Nanobody variants against argininosuccinate lyase

The target was argininosuccinate lyase from Alphaproteobacteria, or possibly one domain of it. The binding site consisted mainly of a loop and the strand following it.

Target sequence: MKPLLTAAAAAAVFAFQAPAYAEDLQFQLINDSSADLVEFNVSSASSDSWESNLLEGGYLAPGYEIGVLIADGATTCVYDIRGSFSDGSEAEDYGLDLCEMGGYTFTD

Starting nanobody: EVQLVESGGGLVKPGGSLRLSCAASGFTVSDYYVAWFRQAPGKEREFVSAINSKGIIMYARSVKGRFTISRDNAKNSLYLQMNSLRAEDTAVYYCAAVDSGGFNIEEDYYDYWGQGTLVTVSS

Backbone model:
């Protein structure tokens, strides 16, 4: 892959460290429902399996929001999501372009 | 021995800015779940913002876009930059910490607390 080797030789490119940020995806997750969000999972739209819980054993109470960081190394913007709530309910949404969205909101 | 010491409180006009600091000793702030709480006169202590060991940040929506939590690992300190201050932001602000790895808004989950710093927003 000749272009990658040539671009890496340009010293000014390394000053910006852009590749690490280009793969990480951040958006705002908002809980406007009446129950605590106790688990939040994502999966790239081409994957058949959910990644690990992004709340890390915590929860997102009604009326709060949290920055979510997807650092799975994928190059896609399109994800499926799943939320599990303290009342036993579950919500799923599919085919979301998370790079263009400013956030995602769970409601009742 | 774990200690948290808040500073930077004071009197500020509405629309103004203030930066709070929390100096931690006895633990490494980047290994803990650290948070800001506040207590307005006559009210229960409420969650403001938290940051975990991975840098993931939670906000109460009432402060989102106006307040920014951060930490400085070299100084072992936690900060709260407060912009666009309003009268309802008047409160004693507390720094809190716990060594477990979950986001939590309940004050009972936090083991370590500072003594607080007063912020008054008044014209």
């Amino acid at each position: 892959m000749k272009p990658l080797l040539t671009a890496a030789a340009a010293a000014a490119v390394f000053a910006f460290q852009a590749p690490a940020y280009a793969e990480d995806l951040q958006f705002q997750l908002i809980n406007d429902s009446s129950a605590d969000l106790v688990e939040f999972n994502v999966s790239s739209a081409s994957s058949d399996s959910w990644e690990s819980n992004l709340l890390e054993g915590g929860y997102l109470a009604p009326g709060y929001e949290i920055g979510v960081l997807i650092a799975d190394g994928a190059t896609t913007c399109v994800y499926d999501i799943r939320g599990s709530f303290s009342d036993g309910s579950e919500a799923e949404d599919y085919g979301l372009d998370l790079c263009e969205m400013g956030g995602y909101t769970f409601t009742d | 021995e774990v200690q948290l010491v808040e500073s930077g409180g004071g009197l500020v006009k509405p629309g103004g800015s203030l930066r709070l600091s929390c100096a931690a000793s006895g633990f490494t702030v980047s290994d803990y779940y650290v948070a800001w709480f506040r207590q307005a006169p006559g009210k229960e202590r409420e969650f403001v913002s938290a940051i975990n060991s991975k840098g993931i940040i939670m906000y109460a929506r009432s402060v989102k876009g106006r307040f920014t939590i951060s930490r400085d690992n070299a100084k072992n300190s936690l900060y709260l930059q407060m912009n666009s201050l309003r009268a309802e932001d008047t409160a004693v602000y507390y720094c809190a910490a716990v060594d477990s790895g979950g986001f939590n808004i309940e004050e009972d989950y936090y083991d370590y607390w500072g003594q607080g710093t007063l912020v008054t927003v008044s014209s």

All target–binder complexes here were computed models, so the outcomes are predictions rather than measurements. Numbering runs sequentially along each chain, without an antibody scheme.

The target loop spanned L55 to A61 and the strand G63 to L69. Initially, the binder's CDR2 paired backbones with the strand, CDR3 lay against the loop, and framework residues met target Y64 and E65. Each round mutated the incumbent, the best binder so far.

1. K54R, F103M and N104I were made together. Binder K54 had formed a salt bridge with target E56, while F103 had rested on target I66, and both F103 and N104 had hydrogen-bonded to target Y59. The combination was expected to reduce affinity sharply. No reliable pose emerged. Isoleucine cannot replace asparagine's side-chain hydrogen bonding, which may have contributed, but no mutation was isolated.

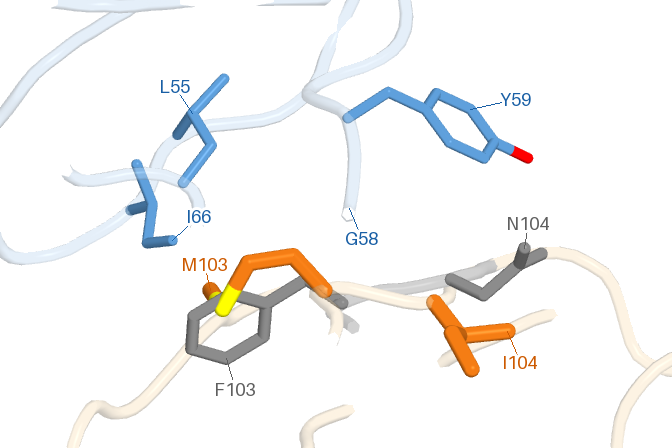
F103M and N104I are overlaid on the earlier pose, with old side chains gray, new ones orange, and target L55, G58, Y59 and I66 blue. Here and below, any dashes link polar atoms that lie close in one sampled model; the description keeps to bonds found in a majority of the models.

2. I105V shortened a CDR3 side chain that had lain against target Y59 and Y64. This was expected to reduce affinity greatly, and the binder could not be placed with confidence. Valine has one carbon fewer and perhaps no longer reached both aromatic rings.

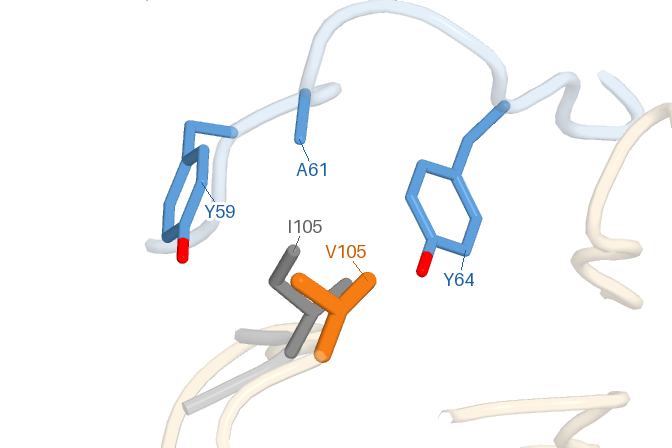
I105V is shown with target Y59, A61 and Y64.

3. G102Y, N104V and E106V all altered CDR3. Binder G102 had grazed target G57 and G58, N104 had hydrogen-bonded to target Y59, and E106 had just reached that tyrosine. A large reduction in affinity was expected. The pose was uncertain, so crowding by the new ring and loss of the asparagine's bond remained only possibilities.

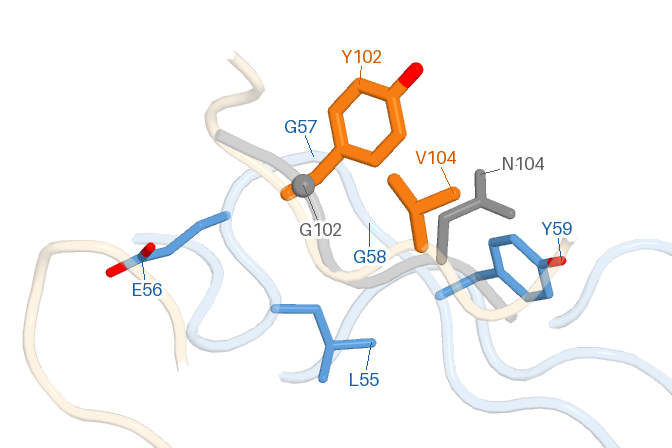
G102Y and N104V are overlaid on the earlier pose beside target L55 through Y59.

4. M58E put a charge in CDR2, where methionine had nestled against target L60 and I66. It was expected to reduce affinity severely. The model gave no dependable arrangement, but a carboxylate probably suited these hydrophobic neighbors poorly, since it would shed water without gaining a polar partner.

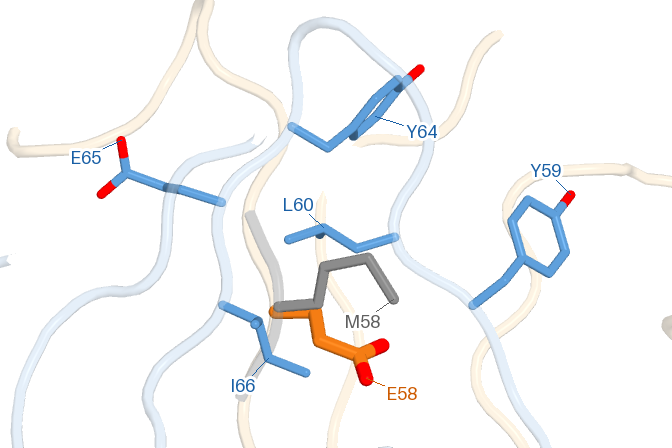
M58E is overlaid on the earlier pose near target L60, Y64 and I66.

5. E106L replaced the CDR3 glutamate that had brushed target Y59. Reduced affinity was expected, leaving the starting design as the incumbent. The new pose was unresolved, and the faint original contact did not explain the loss.

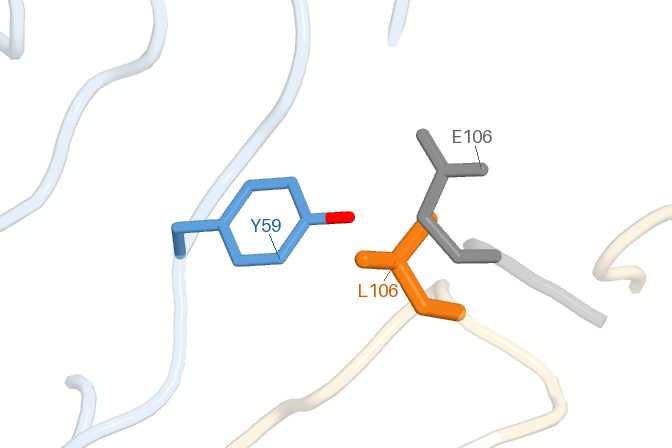
E106L is shown beside target Y59.

6. I56E introduced an acid in CDR2, where isoleucine had leaned on target I66 and L69. The mutation was expected to enhance affinity greatly, and the variant became the incumbent. The glutamate still lay against target L69 and now hydrogen-bonded to its backbone. Satisfying an exposed backbone group probably outweighed the lost hydrophobic contact.

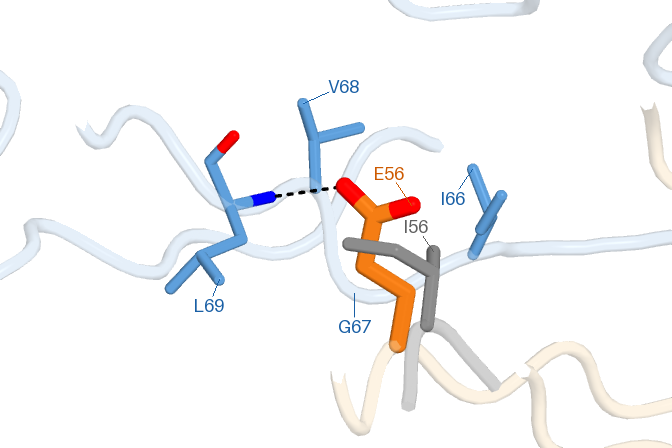
I56E is shown along target I66, G67, V68 and L69.

7. G102D added a side chain where CDR3 had skimmed target L55 through G58. It was expected to enhance affinity and was carried forward with I56E. The aspartate sat near the like charge of target E56, normally a drawback. However, binder F103 gained contact with target L55 and G58, and binder I105 gained a backbone hydrogen bond to target Y59. Binder Y33 lost its hydrogen bond to target E56, and binder M58 left target L60. The benefit may have come indirectly, from a reseated CDR3.

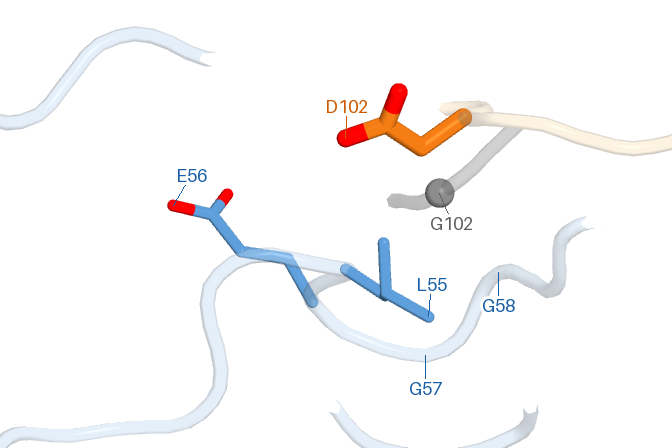
G102D is shown with target L55, E56, G57 and G58.

8. D102A removed the binder carboxylate that had sat close to target E56. The expected result was a steep reduction in affinity, so aspartate stayed. Alanine made only glancing contact with the target loop, and binder F103 came away from target L55 and G58. With phenylalanine next door, that packing apparently mattered more than relieving charge repulsion.

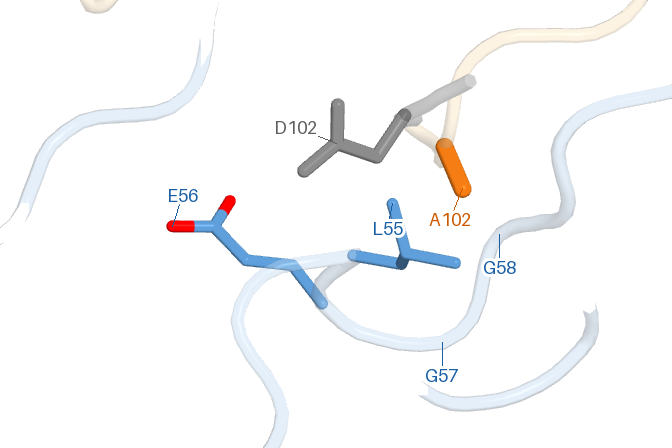
D102A is shown beside target L55 through G58.

9. M58I, Y59I and I105Y spanned CDR2 and CDR3. Binder M58 had touched target Y64 and I66, binder Y59 had paired backbones with target E65, and binder I105 had contacted target Y59, A61 and Y64. Together the mutations were expected to reduce affinity. The new residues kept those partners and added contacts, including a hydrogen bond from Y105 to the backbone of target A61. Yet binder F103 and N104 both lost their hydrogen bonds to target Y59, which may have outweighed the gains.

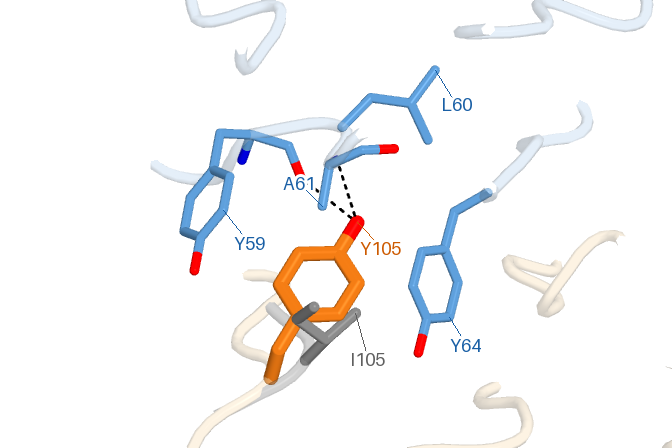
I105Y is shown with target Y59, L60, A61 and Y64.

10. F103P replaced a CDR3 residue that had covered target L55, G58 and I66 and shared a backbone hydrogen bond with target Y59. It was expected to reduce affinity substantially. Proline retained target L55 and I66 but lost G58 and the bond, and binder I105 also lost its backbone bond to target Y59. In this sequence, proline's restricted backbone probably held CDR3 out of alignment.

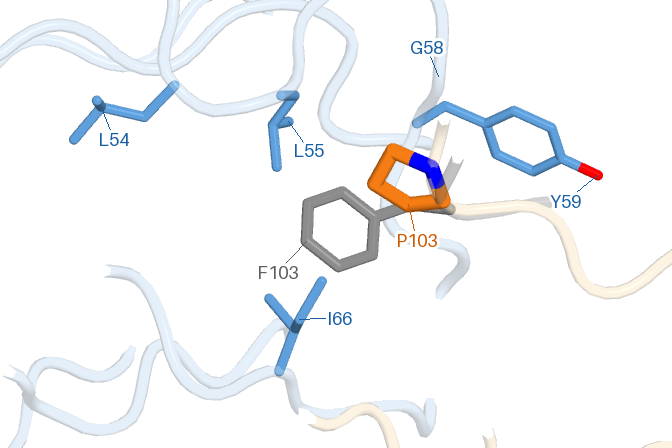
F103P is shown among target L55, G58, Y59 and I66.

11. Y59M, D102A and F103P came together. Binder Y59 had paired with the backbone of target E65, D102 had neighbored target E56, and F103 had engaged target L55, G58, Y59 and I66. The set was expected to enhance affinity, and all three joined I56E in the new incumbent. M59 kept the strand pairing, A102 lightly touched the target loop, and P103 now retained all of phenylalanine's contacts, including the backbone bond. Binder F47 gained a backbone hydrogen bond to target Y64, binder E56 reached target V68, and binder M58 traded target Y64 for L60. Two of these mutations had each fared badly alone. Alanine may have let the proline-containing loop settle differently, although the share due to Y59M was not separated.

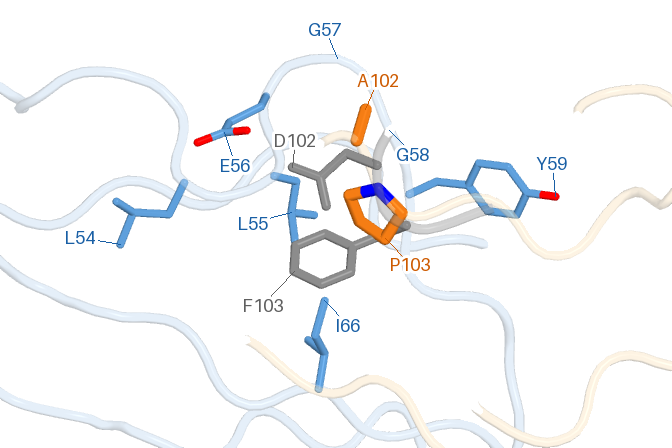
F103P and D102A are shown with target L54 through Y59 and I66.

12. M59R changed a CDR2 residue that had met target E65 only through the backbone. Affinity was expected to stay about the same, and methionine was retained. Arginine kept that bond and added packing and a salt bridge with target E65, while binder F47 lost its bond to target Y64. These changes may have offset each other.

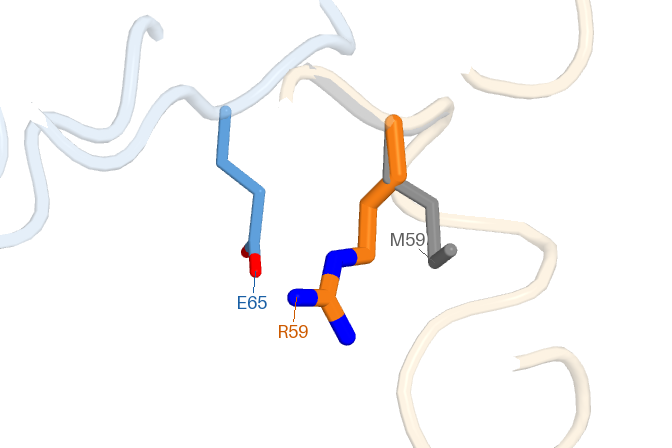
M59R is shown beside target E65.

13. E106D shortened the CDR3 acid that had lightly touched target Y59. No appreciable change in affinity was expected, and the incumbent stood. Aspartate made a backbone hydrogen bond to that tyrosine. Considered alongside E106L, this suggested that charge or polarity mattered more here than length.

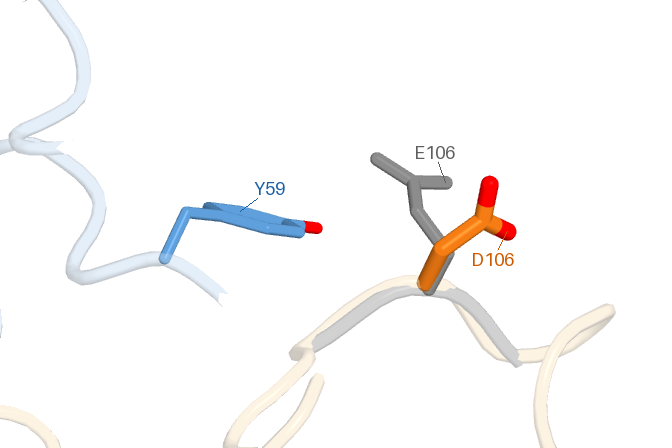
E106D is shown next to target Y59.

14. K54N, P103Y and E106V were combined. Binder K54 had formed the salt bridge with target E56, P103 had fitted against the target loop and I66, and E106 had grazed target Y59. These mutations were expected to reduce affinity heavily, and no trustworthy pose was found. The removed charges or the bulkier ring could each have contributed.

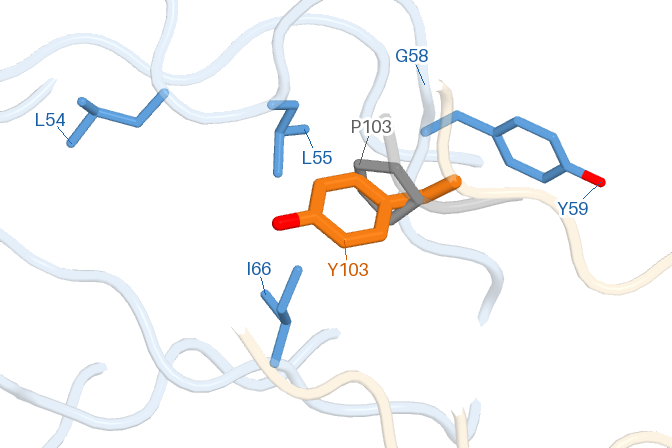
P103Y is shown among target L55, G58, Y59 and I66.

15. G101Q added a long polar side chain where CDR3 had scarcely reached target E56. It was expected to leave affinity essentially unchanged and was not kept. Glutamine's contact was equally faint, suggesting a peripheral position, although binder F47 lost its bond to target Y64.

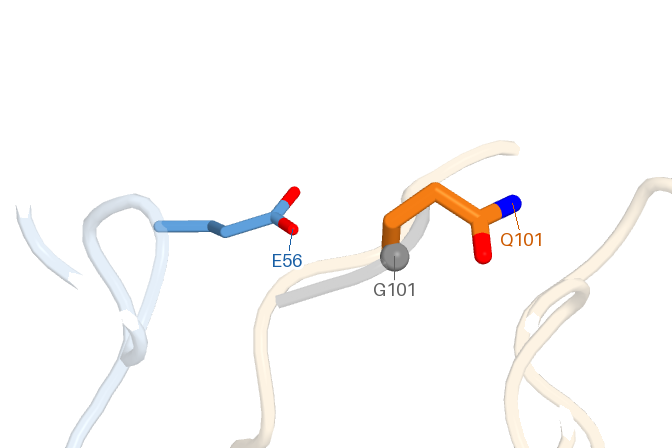
G101Q is shown near target E56.

16. G101S placed a small hydroxyl-bearing side chain at the same glycine, which had brushed target E56. Expected affinity was similar to the incumbent's, so glycine remained. Serine hydrogen-bonded to target E56, and binder A102 also settled against that residue. The new bond may simply have replaced one with water.

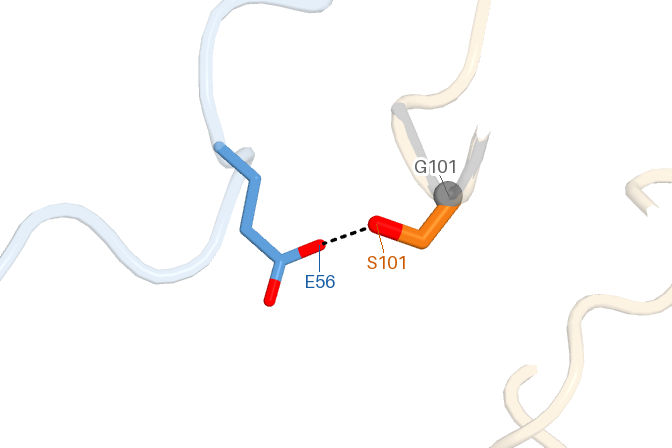
G101S is shown with target E56.

The best design overall came from round 11. It differed from the start by I56E, Y59M, G102A and F103P, which together were expected to enhance affinity greatly, and its interface was modeled with confidence.

Final nanobody: EVQLVESGGGLVKPGGSLRLSCAASGFTVSDYYVAWFRQAPGKEREFVSAINSKGEIMMARSVKGRFTISRDNAKNSLYLQMNSLRAEDTAVYYCAAVDSGAPNIEEDYYDYWGQGTLVTVSS

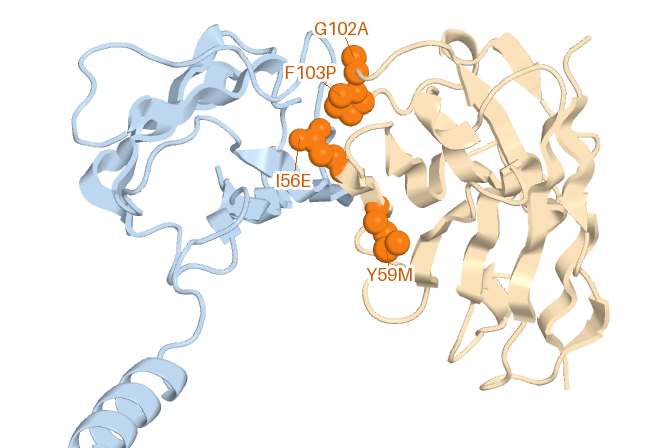
The whole final complex is shown with the target pale blue, the binder pale orange, and side chains that differ from the start as orange spheres.

Along the target strand, the predictions favored backbone pairing from binder positions 57 and 59, with methionine or arginine serving about equally at 59. They favored a glutamate at binder 56, able to bond to the backbone of target L69, and a hydrophobic residue at binder 58 against target L60 and I66. The best design also kept binder F47 and A60 on target Y64, and salt bridges from binder K54, R61 and K64 to target E56, D32 and E65 respectively, though none of these positions was varied alone.

At the target loop, the predictions favored a CDR3 that held its hydrogen bonds to target Y59, with asparagine at 104, isoleucine at 105 and an acid at 106. Binder positions 102 and 103 were best treated as a pair: aspartate with phenylalanine or, better, alanine with proline alongside M59. The predictions argued against glutamate at binder 58, a shorter side chain at 105, leucine at 106, and swapping only half of that pair.